A binder to this site on plant cytochrome b-c1 complex subunit 7 faces a problem of mixed chemistry. The surface is built from helices and loops in which aromatic and aliphatic side chains lie among charged ones, so a partner must cover nonpolar groups without stranding polar groups away from water. The candidates here are variants of a helical minibinder of 66 residues. All structures and outcomes are computational predictions, and none comes from an assay.

Target sequence: MALSAFTRWLTDPSRNWFARQHCKTVSRRLKNYGLRYDDLYDPMYDLDIKEALARLPRGIVDARNQRLKRAMDLSMKHEYLSKDLQAKQTPFRSYLQDMLALVKKERAEREALGALPLYQRTIP

Starting binder sequence: SEEDIEMAEEWLHKLSEYVIQYGGELSPRELRKHERAIEILKRAIDADDPAAAKRALAEVRRLLAQ

Each design is made from, and compared with, the best design so far, called the parent. The first parent is the starting binder, for which the prediction finds no reliable placement on the target.

## Design 1: position 13

The mutation is H to K at position 13, in the binder's first helix, where no contacts can be assigned to the histidine. The design comes out behind in the prediction and is set aside. It also lacks a reliable placement, so contacts cannot explain the difference.

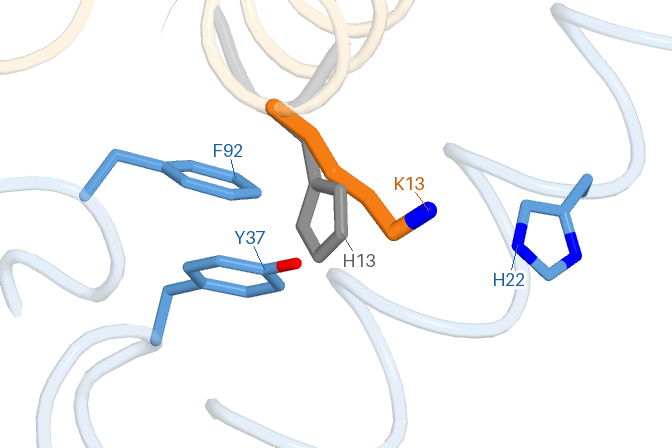
H to K at position 13, with the old binder laid onto the new pose, the old side chain in gray, the new one in orange, and target H22, Y37 and F92 in blue. Each close-up shows one of several predicted models, with close polar atoms joined by dashes; a bond that most other predictions lack is treated as absent in the text.

## Design 2: position 6

E to R at position 6 reverses a charge in the same helix, again at a residue with no assignable partners. The result is a predicted loss, and the parent stands. The binding geometry remains uncertain, as does the cause.

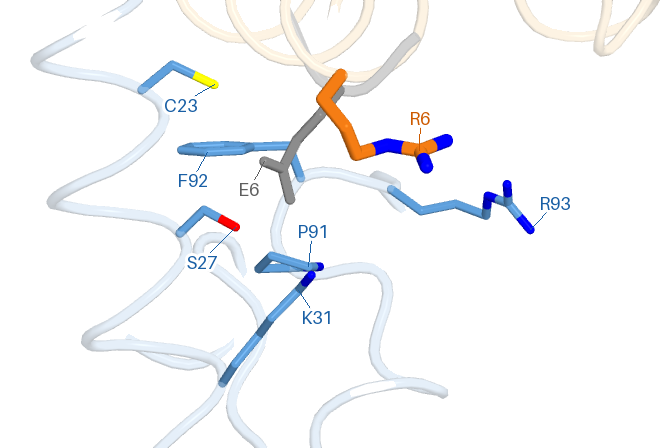
E to R at position 6, shown with target S27, K31, F92 and R93.

## Design 3: positions 10 and 34

This design combines E to F at position 10, in the first helix, with H to L at position 34, in the second. Neither original residue has defined contacts. The pair brings a large predicted gain and is carried forward.

The binder now takes up a definite position, with its F10 against target L10, H22, C23 and F92 and its L34 against target L3. Replacing polar side chains with hydrophobic ones probably makes these surfaces more favorable to bury, although the gain cannot be divided between the mutations.

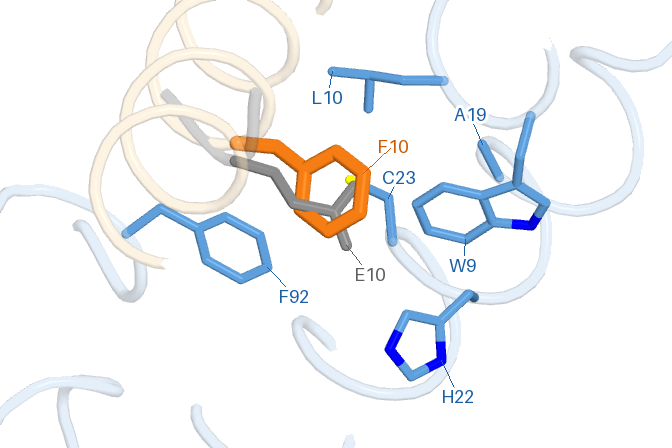
E to F at position 10, shown with target L10, H22, C23 and F92.

## Design 4: positions 10 and 11

The mutations are F to V at position 10 and W to V at position 11. In the parent, the phenylalanine meets target L10, H22, C23 and F92, and the tryptophan lies against target L10 and T11. Together the changes are predicted to destabilize the complex, and both rings are retained.

Binder V10 reaches only target C23 and F92, and binder V11 only target L10. Adjustments elsewhere, including a hydrogen bond from binder H13 to target D38, do not compensate. Valine is probably too small to cover this surface, though either mutation could dominate the loss.

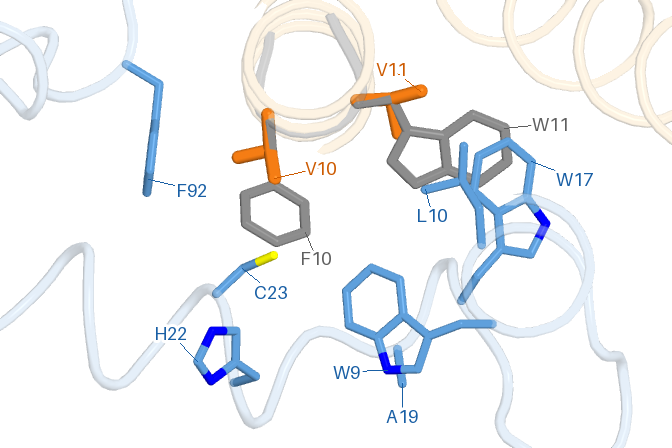
F to V at position 10 and W to V at position 11, shown with target W9, L10, H22, C23 and F92.

## Design 5: position 34

L to A at position 34 shortens the second-helix side chain that rests on target L3. The mutation is expected to hurt, so leucine stays. Alanine only grazes that residue, and although binder E3 gains a salt bridge to target K24, binder K14 loses its packing on target F6 and W9. The leucine's reach appears to matter for covering this hydrophobic spot.

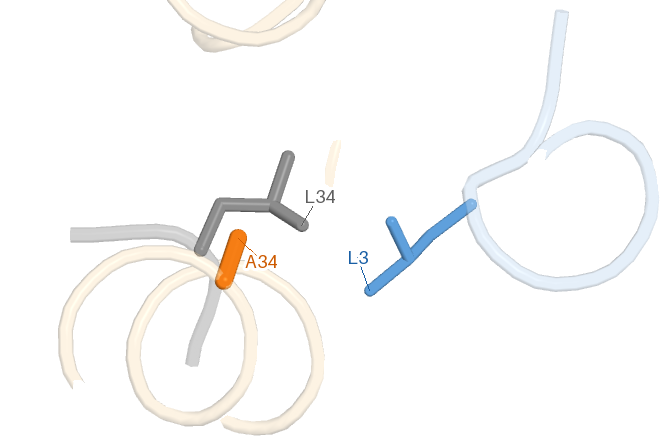
L to A at position 34, shown with target L3.

## Design 6: position 9

E to L at position 9 replaces a first-helix glutamate that lies against target F92 and R93 and forms a salt bridge with the arginine. The design comes out ahead in the prediction and becomes the parent.

Leucine touches the same loop residues without the salt bridge. An exposed ion pair often contributes little, because both charges are already well solvated, and a nonpolar side chain may better suit the phenyl ring and the arginine's aliphatic stem.

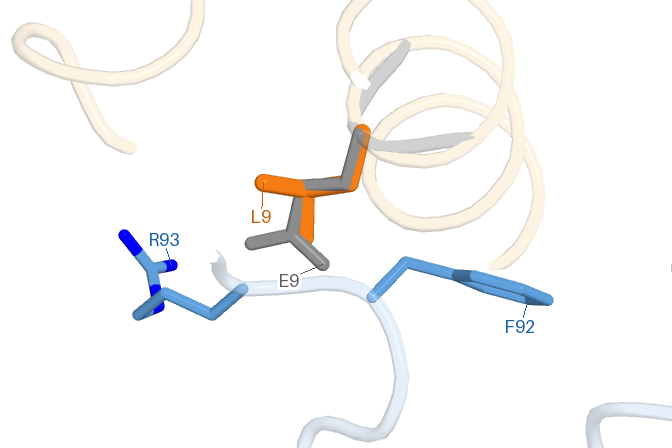
E to L at position 9, shown with target F92 and R93.

## Design 7: positions 6 and 18

Here E to R at position 6 accompanies Y to W at position 18, both in the first helix. The glutamate hydrogen bonds to target S27, pairs with target K31 and touches target F92. The tyrosine hydrogen bonds to the backbone of target M1 and L3 and lies against target L3 and F6. The predicted loss is large, and neither mutation is kept.

The binder can no longer be placed reliably. Arginine may repel target K31, and tryptophan lacks the tyrosine's hydroxyl, but these effects cannot be separated here.

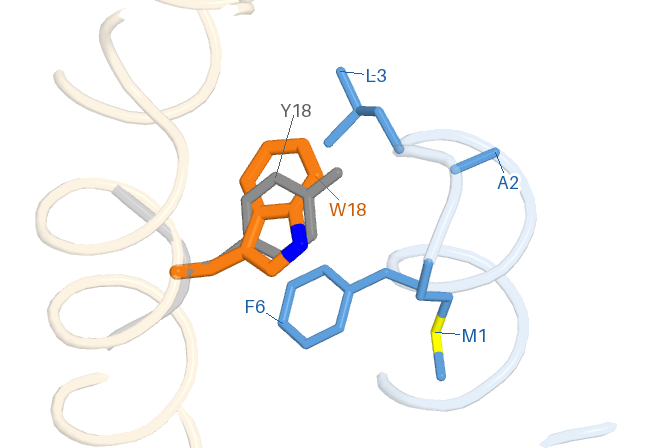
Y to W at position 18, with the variant laid onto the parent's pose beside target M1, A2, L3 and F6.

## Design 8: position 7

M to Y at position 7 alters a first-helix residue in contact with target R20 and C23. The mutation is predicted to stabilize the complex, and this design becomes the parent.

Tyrosine keeps those contacts, extends to target N16 and A19, and hydrogen bonds to the asparagine's backbone and side chain. Nearby, binder E3 and D4 gain salt bridges to target K24 and R20, respectively, while some packing on target L10 and T11 is lost. The broad ring probably covers this helical surface better than methionine does.

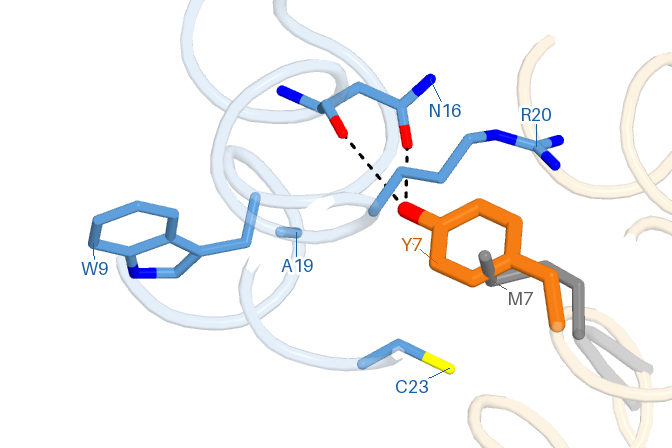
M to Y at position 7, shown with target N16, A19, R20 and C23.

## Design 9: positions 7 and 18

Y to M at position 7 is combined with Y to A at position 18. The first tyrosine contacts target N16, A19, R20 and C23, and the second target M1, L3 and F6. The design comes out far behind in the prediction and is discarded.

No dependable binding geometry remains. Design 6 has a defined pose and differs from this one only at position 18, which points to the truncation to alanine as the reason the pose is lost.

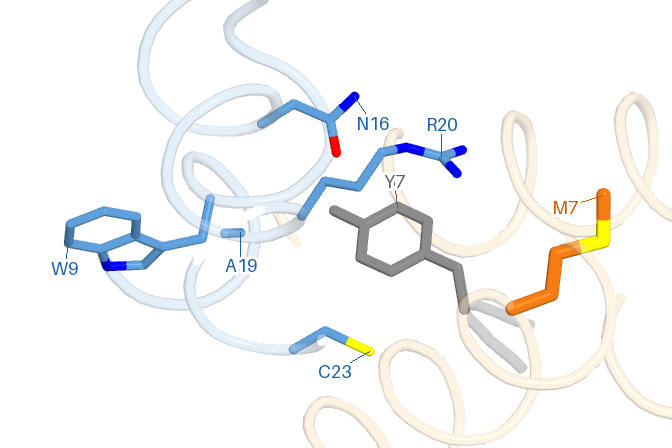
Y to M at position 7, with the variant laid onto the parent's pose beside target N16, A19, R20 and C23.

## Design 10: position 61

In the third helix, R to D at position 61 replaces an arginine that lies along target L10 and hydrogen bonds to its backbone. The mutation is expected to hurt greatly, and the parent is unchanged.

Aspartate only brushes target T11 and N16. Binder W11 also loses contact with target F6 and W9, and binder Y18 its hydrogen bond to target M1. A short carboxylate cannot donate a hydrogen bond to a backbone carbonyl, and losing that tether may loosen the neighboring interface.

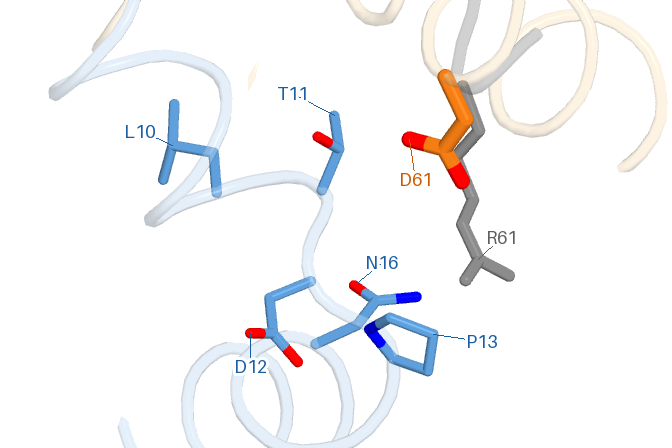
R to D at position 61, shown with target L10, T11, D12 and N16.

## Design 11: position 18

Y to I at position 18 exchanges the ring that meets target M1, L3 and F6 for a branched aliphatic group. A large predicted loss follows, so tyrosine stays. Isoleucine touches only target F6, and binder A65 loses contact with target T11. Hydrophobicity alone seems insufficient where the parent reaches and hydrogen bonds to the target's backbone.

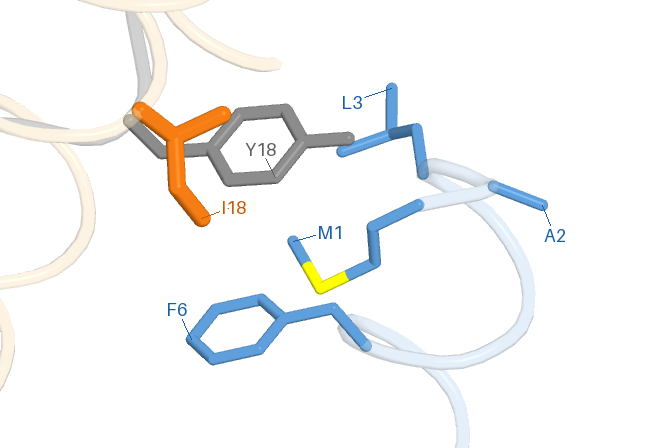
Y to I at position 18, shown with target M1, A2, L3 and F6.

## Design 12: position 7

Y to F at position 7 removes the hydroxyl that hydrogen bonds to target N16. The prediction is essentially unchanged, and the parent is retained. Phenylalanine still covers target N16, A19, R20 and C23, which suggests that the ring supplies most of the benefit and the hydrogen bonds add little.

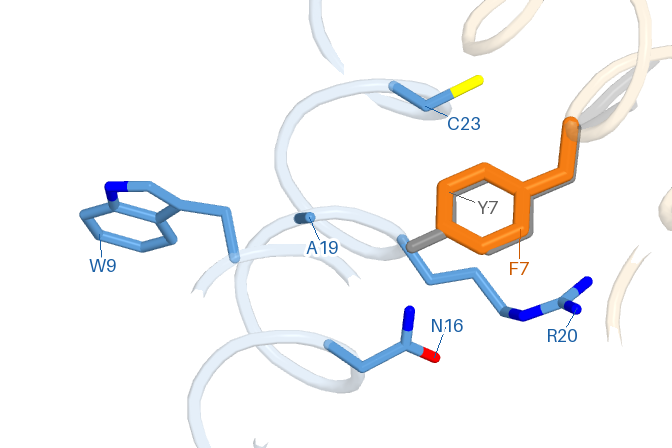
Y to F at position 7, shown with target N16, A19, R20 and C23.

## Design 13: position 6

E to L at position 6 puts a nonpolar side chain in place of the glutamate that engages target S27, K31 and F92. It is predicted to destabilize the complex severely and is not adopted.

The binder's placement becomes uncertain. Since arginine also fares poorly here, the carboxylate probably matters as a partner for the target's serine and lysine. The same substitution is expected to help at binder position 9, so the mere presence of a salt bridge says little about its worth.

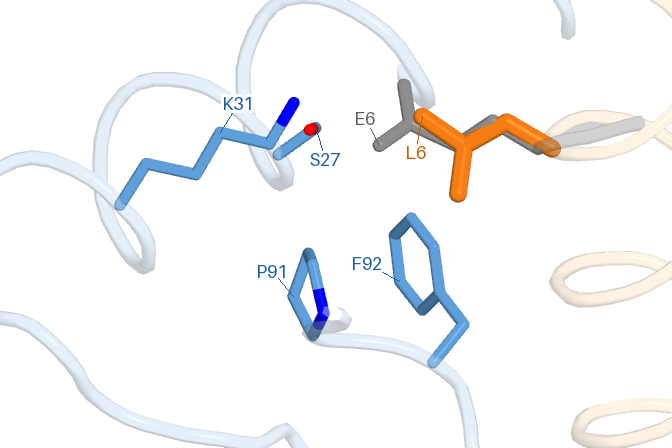
E to L at position 6, with the variant laid onto the parent's pose beside target S27, K31, P91 and F92.

## Design 14: position 18

Y to N at position 18 substitutes a small amide for the side chain that contacts target M1, L3 and F6. This design falls behind in the prediction, leaving the parent in place.

Asparagine hydrogen bonds to target S4 and T7 instead. Binder R61 gains hydrogen bonds to target T11 and N16, while binder W11 loses target F6 and W9. The new polar contacts may partly offset the missing ring, which would explain a milder loss than with isoleucine.

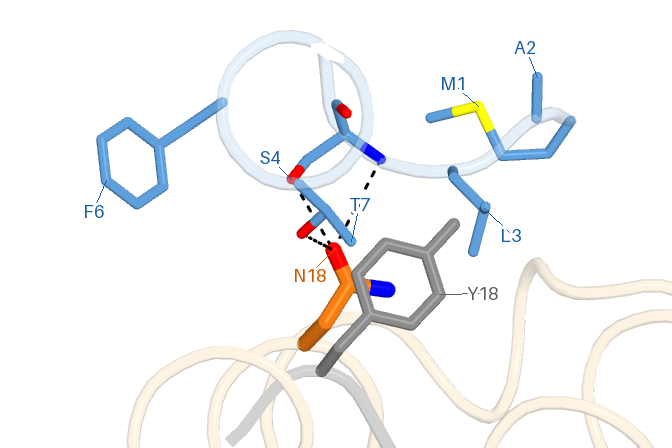
Y to N at position 18, shown with target M1, L3, S4, F6 and T7.

## Design 15: position 64

L to Y at position 64 enlarges a third-helix residue that rests on target T7. The mutation is predicted to be about neutral, and leucine is kept. Tyrosine touches the same threonine, while binder A65 loses contact with target T11. The added bulk apparently finds nothing more to engage.

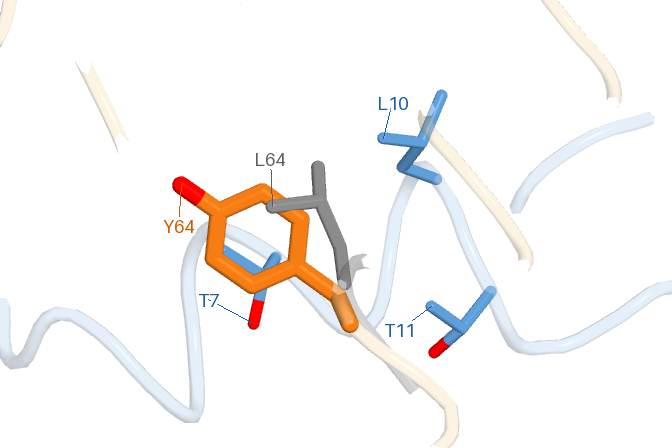
L to Y at position 64, shown with target T7, L10 and T11.

## Design 16: position 7

Y to I at position 7 replaces the ring lying across target N16, A19, R20 and C23. The outcome is a large predicted loss, and the parent stands.

Isoleucine makes no persistent contact with the target, binder D4 loses its salt bridge to target R20, and nearby packing shifts toward target L10 and T11. A side chain branched close to the backbone probably cannot span a gap that methionine and the aromatic residues can.

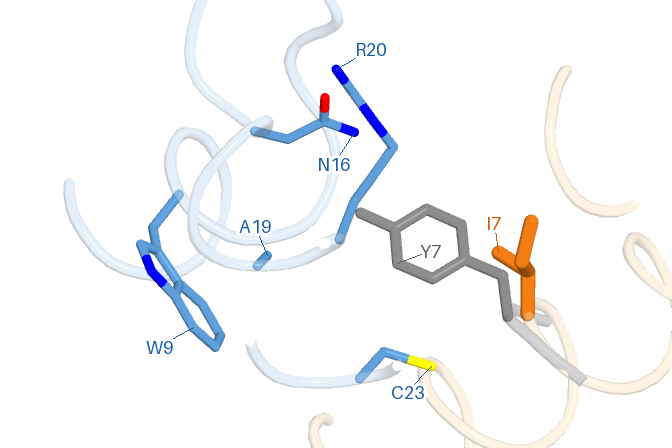
Y to I at position 7, shown with target N16, A19, R20 and C23.

## Design 17: position 18

Y to V at position 18 places a small branched residue where tyrosine meets target M1, L3 and F6. The change is expected to hurt substantially and is rejected. Valine retains only target F6, while binder Y7 loses packing on target N16 and binder W11 on target F6 and W9. As with isoleucine, the likely deficits are reach and hydrogen bonding.

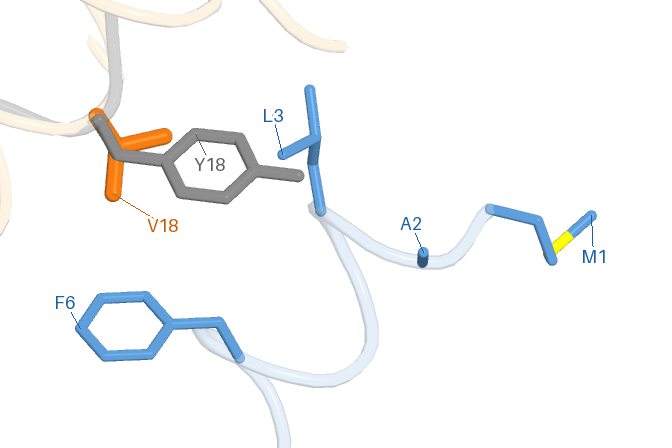
Y to V at position 18, shown with target M1, A2, L3 and F6.

## What the predictions favor

Design 8 is the best of the series and comes out far ahead of the start in the prediction, with a confidently modelled interface. It carries M to Y at position 7, E to L at position 9, E to F at position 10 and H to L at position 34.

Final binder sequence: SEEDIEYALFWLHKLSEYVIQYGGELSPRELRKLERAIEILKRAIDADDPAAAKRALAEVRRLLAQ

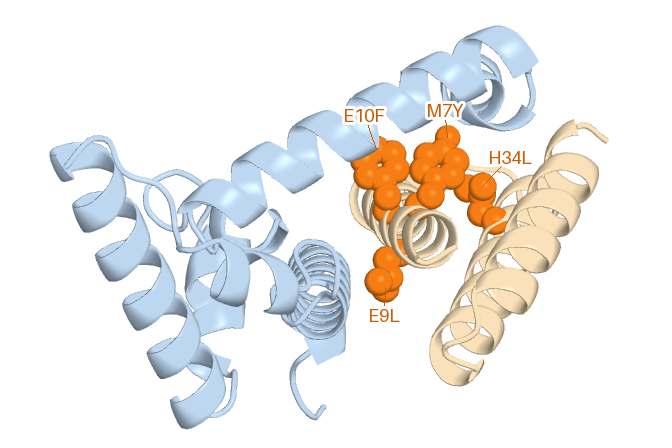
The whole final complex, with the target in pale blue, the binder in pale orange and the side chains that differ from the start as orange spheres.

The binder's first helix carries most of the modelled interface. The predictions favor an aromatic ring, tyrosine or phenylalanine, at position 7, leucine over glutamate at position 9, and phenylalanine and tryptophan over paired valines at positions 10 and 11. They also favor specific polar groups: glutamate at position 6 for target S27 and K31, and tyrosine at position 18, which combines packing with hydrogen bonds to the target's N-terminal backbone. The other helices contribute leucine at position 34 to cover target L3 and arginine at position 61 to reach the backbone of target L10, while position 64 accepts leucine or tyrosine.

The predictions disfavor short or beta-branched side chains at positions 7 and 18, truncation at position 34, a nonpolar or positive residue at position 6, and aspartate at position 61. This target appears to want hydrophobic side chains long enough to reach its surface, with selected polar partners preserved among them.